Mutating a minibinder against a Rheinheimera nucleoside-binding protein

A tyrosine on one strand of this nucleoside-binding protein offers both an aromatic face and a hydroxyl to the tail of a 65-residue minibinder. All structures and binding outcomes here are computer predictions, not measurements.

Target: MKTTILWSLLAGCCFNSHAAINWQQASLTYLYGTEYRIGDPKRHVLTLEHAANTSWGDSFLFIDHSVSSRKDHLSYGEWSPRFSLGKNTSWQLAGGLLKDVLLASTIEQGERFTNFLYGVGLDLAIPGMKFTQLNLYRRQNDIGANNYQATLAWALPLQFGAQAVLYDGFIDYSSAHGEKATSVNFTSQLKFPIQHWLGVQDQVYLGTEISLWRNKYHIPNSAAVKSNEVNVNFLLKWLF

Starting binder: QSADDLFDDVLDKLLKAPGNKEAARNLARAFAAEGEDDPEILELLKEFGITPEQLRDFVLMIQQR

This is the structural model for those sequences.
């Protein structure tokens, strides 16, 4: 009885701190592209995403599953929870560019590695942007030496007459370490709503994803191993 | 062989690959997995001291978004 009461009180403390979810969104994206570097150049990719804004901060999760022409199935995922100092302290920022400071983290899960990233997030107030986030990370790599990463992410809603357009994306700058070169991933999407054409209530996008890599996966670009990439995917995205 | 040793070994061999267009094309085919059964690609991998298994493991260790 006394032990059961103690466990109930401990469980209550742990679970009574449930975050309120201000909003959340799941999505499924299909991508097809033909100019991927490092591995099969032609890939079909399915991406499952979940984003949430909470009383304590925010969370972003995705899982990519790609299929190559030789029956290779590769999975890669990331989970990026961020703890907001603005939401969880009495700290008030003066008006201006900086909206919030966060403790940022990411778990990167590949087929044969797990990386941990941790650092500081900055939420920026840029006119016209739905959001602009800058995360500065220390990278604890499973394979190879540790390094640093900066991640800029944005979403820009645009309107051309009656036509809505969403431009969003990210830039990852991952520092050189050992013989691994500095790697840059600039990936963005240009998305056009089509749910009204399809007669469905859920948001559906048609569009493109454009990926620009320099030294993809930290491999120095060379004639023998081409690691600089320009790839344009066909994109179909369903938000549910 | 440890994952760090395999990664460094394969990367070093790839960085020292010949700069001629034919060798570079054959390595690109091996990375694309189009030529894993091709005798010419297998011979090229032998010349670099890379097994097909090592190349596959290397790909699995680097695949990201």
């Amino acid at each position: 009885m006394k032990t059961t009461i103690l466990w109930s009180l401990l469980a209550g403390c742990c679970f009574n701190s449930h975050a309120a979810i201000n909003w959340q969104q799941a999505s499924l994206t299909y991508l097809y592209g033909t100019e991927y570097r490092i591995g099969d150049p032609k890939r079909h990719v399915l991406t499952l995403e979940h984003a949430a804004n909470t009383s304590w901060g925010d969370s972003f999760l995705f899982i990519d599953h790609s299929v190559s022409s030789r029956k290779d199935h590769l999975s890669y995922g990331e989970w990026s929870p961020r703890f907001s100092l603005g939401k969880n302290t009495s700290w008030q920022l003066a008006g201006g560019l900086l909206k919030d400071v966060l403790l940022a983290s990411t778990i990167e899960q590949g087929e044969r590695f797990t990386n941990f990233l941790y650092g500081v997030g900055l939420d920026l107030a840029i006119p016209g942007m739905k959001f602009t986030q800058l995360n500065l990370y220390r990278r604890q790599n499973d394979i190879g030496a540790n390094n640093y990463q900066a991640t800029l992410a944005w979403a820009l809603p645009l309107q051309f007459g009656a036509q809505a357009v969403l431009y969003d994306g990210f830039i990852d700058y991952s520092s050189a370490h050992g013989e691994k070169a500095t790697s840059v991933n600039f990936t963005s999407q240009l998305k056009f709503p089509i749910q009204h054409w399809l007669g469905v209530q859920d948001q559906v996008y048609l569009g493109t994803e454009i990926s620009l890599w320099r030294n993809k996966y930290h491999i120095p670009n060379s004639a023998a191993v081409k690691s600089n990439e320009v790839n344009v995917n066909f994109l179909l995205k369903w938000l549910f | 062989q440890s994952a760090d040793d395999l990664f460094d070994d394969v990367l070093d061999k790839l960085l020292k690959a010949p700069g001629n267009k034919e060798a570079a094309r054959n390595l690109a085919r091996a990375f694309a997995a189009e030529g894993e059964d091709d005798p010419e690609i297998l011979e090229l991998l032998k010349e670099f001291g890379i097994t097909p298994e090592q190349l596959r493991d290397f790909v699995l260790m680097i695949q990201q978004r």

That tyrosine is the target's Tyr76. Mutations are always in the binder, and each round is compared with the reference, the best design so far.

Q: Binder Leu60 rests on target Glu111 and Arg112, while Gln64 lies against target Tyr76 and Tyr217. What would you expect L60G with Q64I to do to binding?

A: Probably weaken it. No reliable pose emerges. Glycine gives up packing and helix stability, and isoleucine lacks glutamine's polar tip, so either could be responsible.

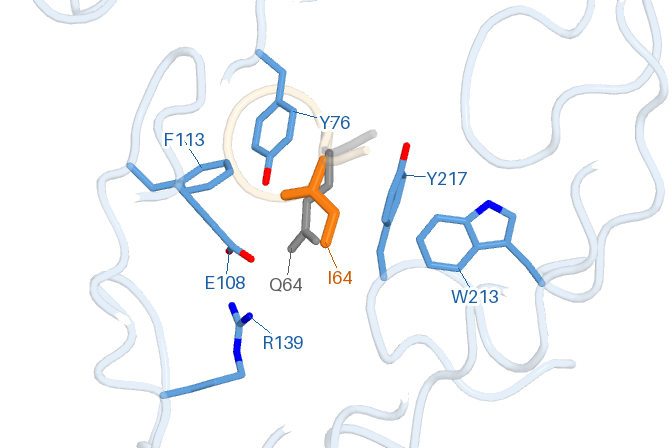
Q64I is shown near target Tyr76 and Tyr217, with the old side chain gray, the new one orange and target residues blue. Each close-up shows one of several predicted models, with close polar atoms joined by dashes; the text goes by what most predictions agree on, which may be fewer bonds.

Q: Starting from those same contacts, is predicted binding up, down or flat after L60M and Q64R?

A: Flat, so the reference stays. Met60 keeps leucine's partners. Arg64 hydrogen-bonds to target Tyr76 and pairs with Glu108, but also approaches the positive Arg139, while binder Arg65 slips off target Phe62 and Tyr76. Gains and losses may cancel.

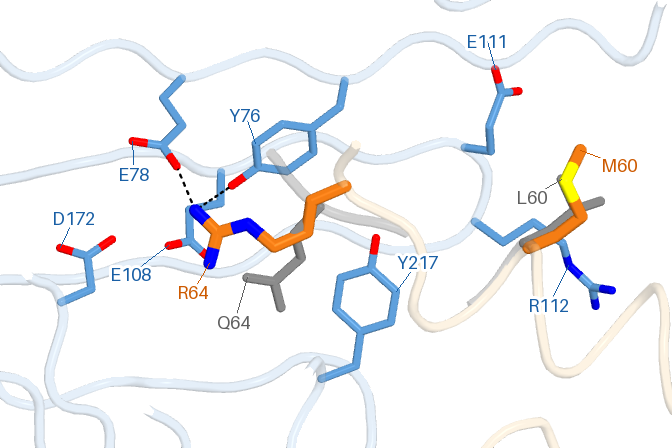
Q64R and L60M are shown with target Tyr76, Glu108, Glu111 and Arg112.

Q: Binder Asp4 hydrogen-bonds to the backbone of target Gly144, and Ala32 grazes the target's Gly39–Pro41 loop. Is predicted binding worse or better with D4W and A32F?

A: Worse, and the binder cannot be placed with confidence. Tryptophan cannot accept a hydrogen bond as aspartate does, a plausible cost, though Phe32 may contribute.

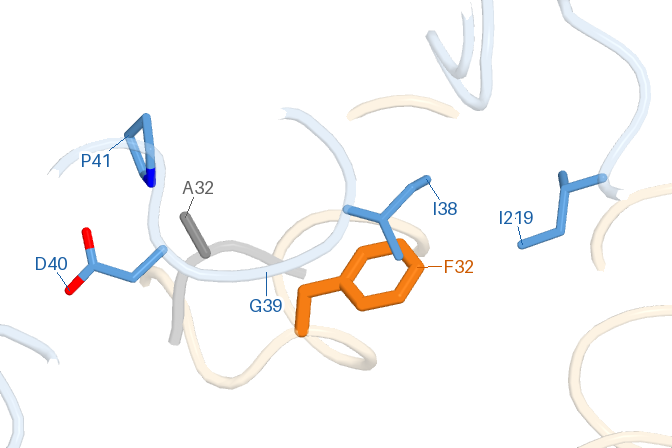
A32F is overlaid on the earlier pose beside target Gly39, Asp40 and Pro41.

Q: Binder Ala24 sits against target Ala223 and Ala224, Leu60 against Glu111 and Arg112, and Gln64 against Tyr76 and Tyr217. Do A24I, L60N and Q64P render the binder less effective?

A: Yes, less effective in the prediction, with no dependable pose. Isoleucine may crowd a close fit, asparagine offers less packing surface, and proline constrains the tail.

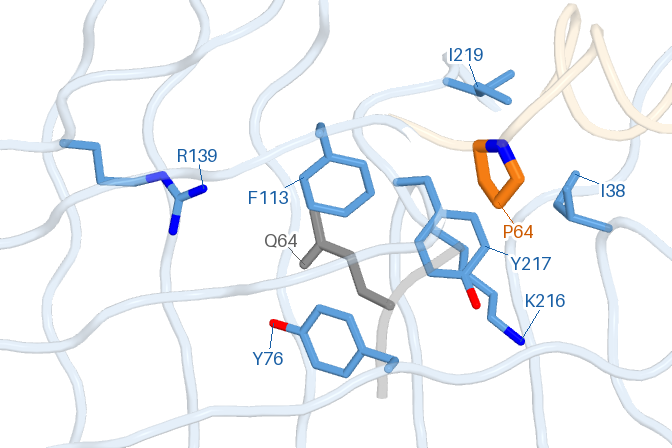
Q64P is overlaid on the earlier pose near target Tyr76 and Tyr217.

Q: Binder Ala32 skims the target's Gly39–Pro41 loop, and Met61 leans on target Ile143. Do A32L and M61F weaken or strengthen the grip?

A: They are predicted to weaken it, leaving the pose uncertain. A rigid ring may fit poorly where flexible methionine lay, but the two mutations cannot be separated.

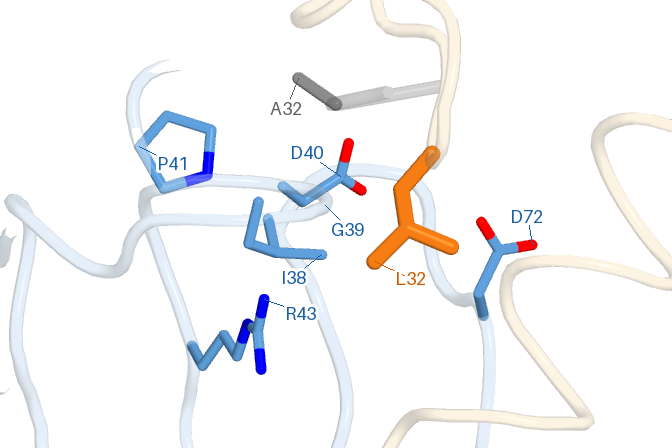
A32L is shown beside target Gly39, Asp40 and Pro41.

Q: Binder Ala3 touches target Ile143, Ala28 has no steady partner, Ala32 brushes the Gly39 loop, and Ile62 meets Tyr217. Is binding lost with A3K, A28N, A32Q and I62V?

A: No, a gain is predicted, and all four enter the reference. Lys3 keeps target Ile143 and adds a salt bridge to Asp142, despite nearing the target's Lys2. Asn28 reaches target Ala224 and Lys226, Gln32 makes only glancing contact, and Val62 retains Tyr217. The added reach at positions 3 and 28 is a likely, though unisolated, cause.

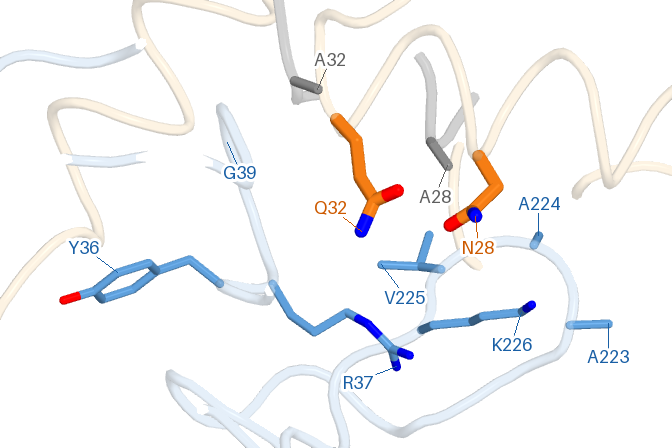
A32Q and A28N are shown with target Arg37, Gly39, Ala224 and Lys226.

Q: Binder Phe7 covers target Ile143 and Lys180, Leu11 grazes Ile219, and Phe31 contacts Ile38 and Val225. Binder Arg65 pairs with target Glu49 and Asp64 amid Phe62, Tyr76 and Phe170. What should F7E, L11Y, F31Y and R65L do to binding?

A: Probably weaken it greatly. No credible pose remains. Leucine cannot replace arginine's salt bridges and glutamate removes a packing ring, but no single culprit is established.

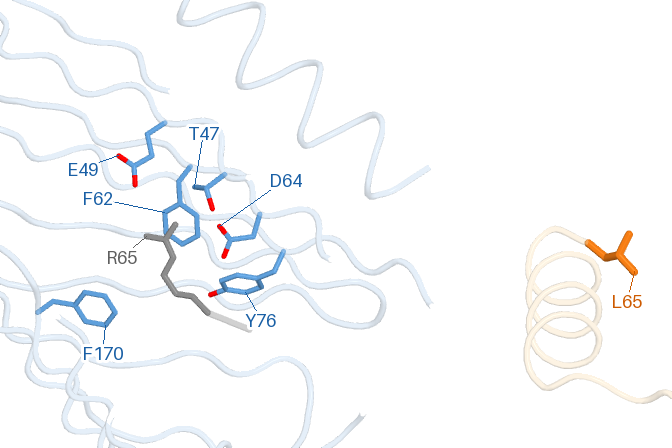
R65L is overlaid on the earlier pose among target Glu49, Phe62, Asp64, Tyr76 and Phe170.

Q: Binder Phe7 lies on target Ile143 and Lys180, Leu27 just reaches Ala224, and the Ala33 backbone hydrogen-bonds to Arg70. Is predicted binding up, down or flat after F7Y, L27V and A33G?

A: Up, and this becomes the reference. Tyr7 and Gly33 preserve those contacts, Val27 settles against target Ala224, and binder Gln63 gains a hydrogen bond to the backbone of target Ile38. Smaller side chains may allow closer seating.

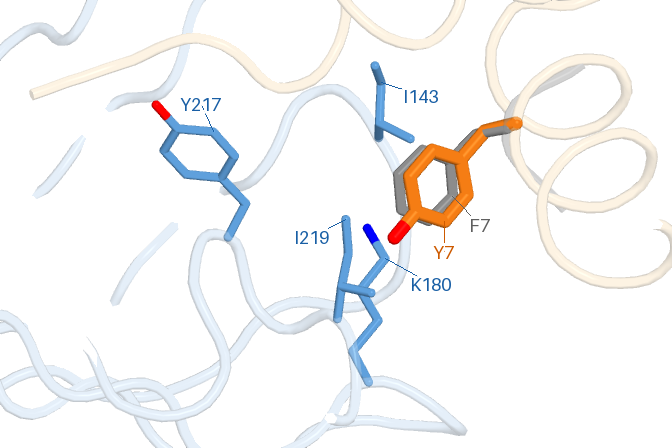
F7Y is shown with target Ile143 and Lys180.

Q: Binder Leu11 grazes target Ile219, and the Gln32 backbone bonds to Arg70. Binder Gln63 hydrogen-bonds to target Ile38 and Arg43, and Arg65 pairs with Asp64. Is predicted binding worse or better with L11Y, Q32F, Q63Y and R65Y?

A: Worse, although every ring finds partners. Tyr11 meets target Pro220, Phe32 lies along Gly39–Pro41, and Tyr63 and Tyr65 hydrogen-bond to target Ser66 and Glu209, respectively. These apparently fail to repay the tail's lost salt bridge and original hydrogen bonds, or the loosening of binder Val27 and Asn28.

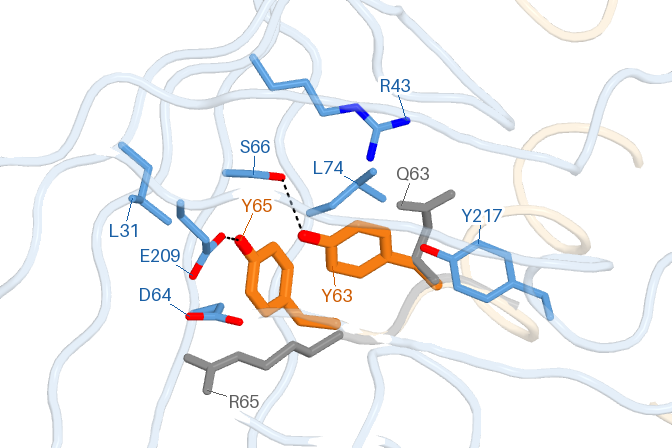
R65Y and Q63Y are shown with target Arg43, Asp64, Ser66 and Glu209.

Q: Binder Glu34 hardly reaches target Arg70, and Met61 rests on target Arg112 and Ile143. Do E34D and M61L render the binder less effective?

A: No, it is predicted to be about equally effective, and neither is kept. Leu61 preserves the packing and Asp34 pairs with target Arg70. Contacts lost at target Ala224 and Gly39 may offset that bridge.

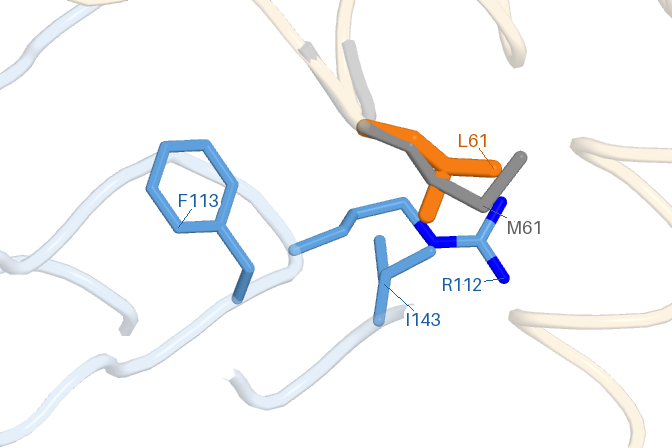
M61L is shown with target Arg112, Phe113 and Ile143.

Q: Binder Ala24 touches target Ala223, Met61 touches Arg112 and Ile143, Val62 touches Tyr217, and Gln63 bonds to Ile38 and Arg43. Do A24R, M61I, V62L and Q63K weaken or strengthen the grip?

A: They weaken the modelled grip severely, and no convincing pose is found. Lysine could be repelled by target Arg43, while arginine, like isoleucine earlier, may be too large for position 24.

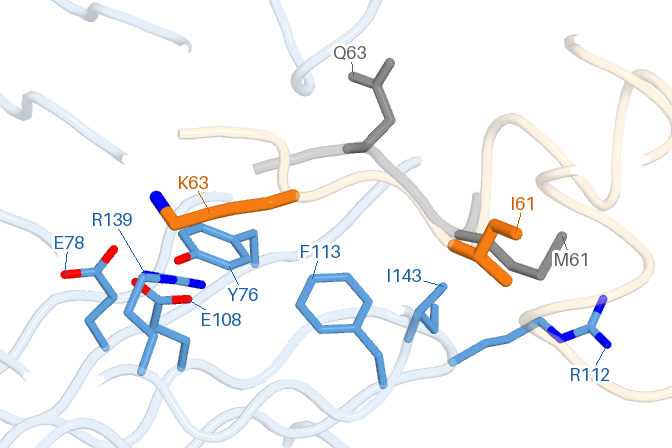
Q63K and M61I are shown with target Tyr76, Glu108, Arg112 and Ile143.

Q: Binder Tyr7 covers target Ile143 and Lys180, and Arg65 pairs with Asp64 among the target's rings. Is binding lost with Y7W and R65L?

A: Yes, predicted binding falls steeply, with no trustworthy pose. Both designs carrying R65L fare badly, suggesting that the charge matters, but both also alter position 7.

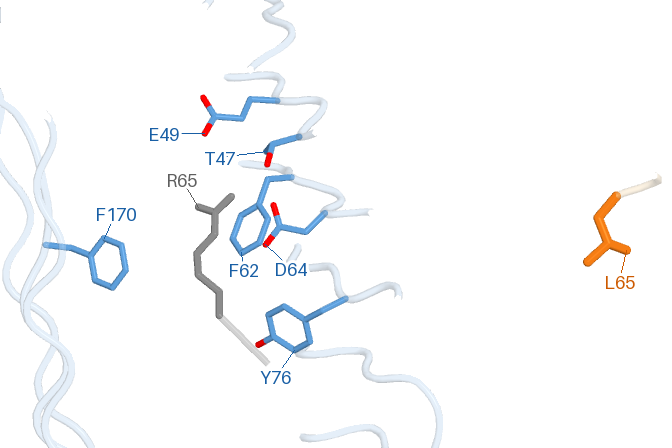
R65L is overlaid on the earlier pose near target Phe62, Asp64, Tyr76 and Phe170.

Q: Binder Leu15 contacts target Val225, and Phe31 contacts Ile38 and Val225. What would you expect from L15F with F31Y?

A: Probably much weaker binding. Yet Tyr31 keeps its partners, and Phe15 adds target Ile219 and Pro220. Binder Gln63 loses its bond to target Ile38, and the new hydroxyl may suit nonpolar surroundings poorly, but the contacts do not explain so large a drop.

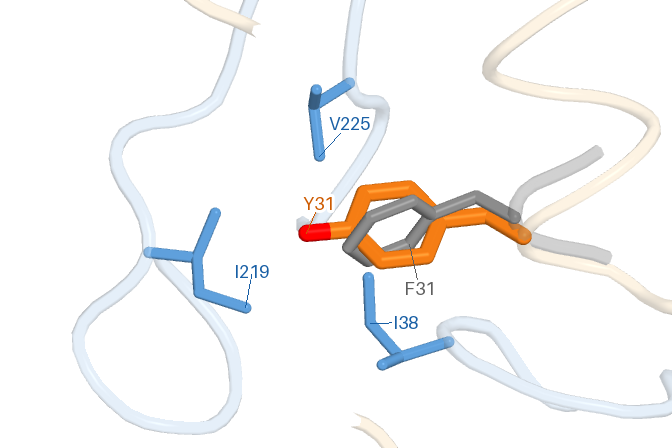
F31Y is shown with target Ile38, Ile219 and Val225.

Q: Binder Pro18 rests on target Ala224, and Val59 skims Gly39. Is predicted binding up, down or flat after P18S and V59L?

A: Far up, and both join the reference. Neither new residue does more than brush the target. Elsewhere, binder Asp37 pairs with target Arg70 and Gln64 gains Phe113, while Arg65 loses a backbone bond to target Asn185. The benefit may be indirect, since leucine suits a helix better than valine and serine frees the loop.

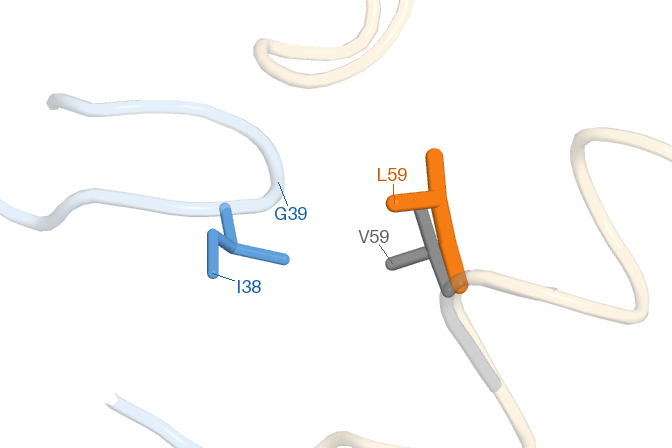
V59L is shown beside target Ile38 and Gly39.

Q: Binder Leu11 lightly touches target Val225, and Gly33 lies near Gly39, Asp40 and Arg70. Is predicted binding worse or better with L11F and G33R?

A: Worse. Phe11 adds packing on target Glu179, Lys180, Ile219 and Pro220, but Arg33 sits against target Arg70, whose bridge to binder Asp37 disappears. Repulsion plausibly outweighs the packing.

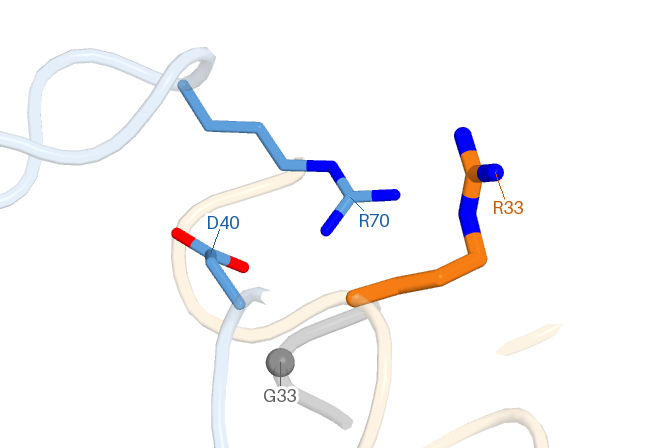
G33R is shown with target Asp40 and Arg70.

Q: Binder Phe31 meets target Val225, Phe58 meets Ile219, and Gln64 hydrogen-bonds to target Tyr76 and Glu108. Do F31K, F58M and Q64I render the binder less effective?

A: Yes, far less effective by prediction, and the pose is unresolved. Both rings leave nonpolar partners, and isoleucine cannot make glutamine's side-chain hydrogen bonds. Any of these could contribute.

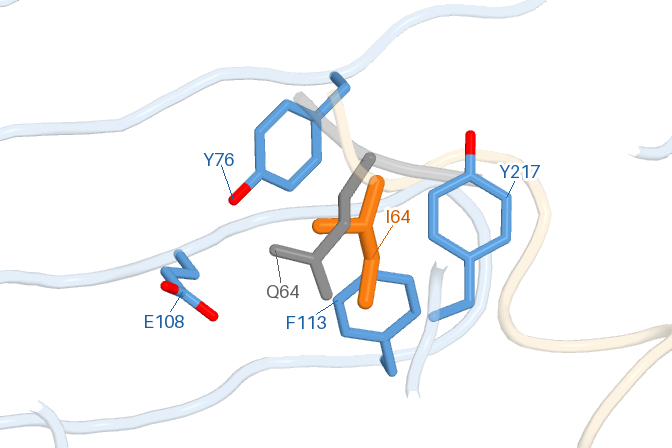
Q64I is shown with target Tyr76, Glu108, Phe113 and Tyr217.

The best design carries A3K, F7Y, P18S, L27V, A28N, A32Q, A33G, V59L and I62V. It has a confidently modelled interface and is predicted to bind far better than the start.

Final binder: QSKDDLYDDVLDKLLKASGNKEAARNVNRAFQGEGEDDPEILELLKEFGITPEQLRDFLLMVQQR

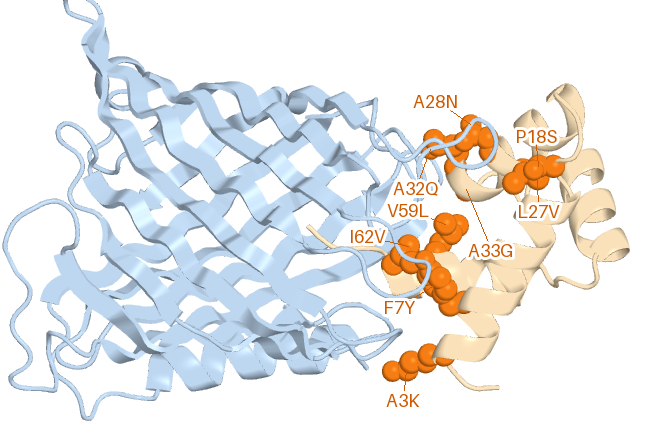
The final complex is shown with the target pale blue, the binder pale orange and the changed side chains as orange spheres.

The predictions favor a polar binder tail, with Gln63 bonding to target Ile38 and Arg43, a long hydrogen-bonding side chain at 64 by target Tyr76 and Glu108, and Arg65 reaching target Asp64 among aromatic rings. They favor phenylalanine at binder positions 31 and 58 against target Val225 and Ile219, tyrosine or phenylalanine at 7, leucine or methionine at 60 and 61, and a compact nonpolar residue at 62 against target Tyr217.

Around that core, the preferred design puts small residues at 24 and 27 and asparagine at 28 against target Ala224. It also matches charges, pairing binder Lys3, Asp37, Arg56 and Asp57 with target Asp142, Arg70, Asp72 and Arg112, respectively. Since mutations always came in groups, each preference is an inference. The predictions argue against nonpolar replacements in the tail, bulk at 24, polar groups at 31, and positive charge facing target Arg70 or Arg43.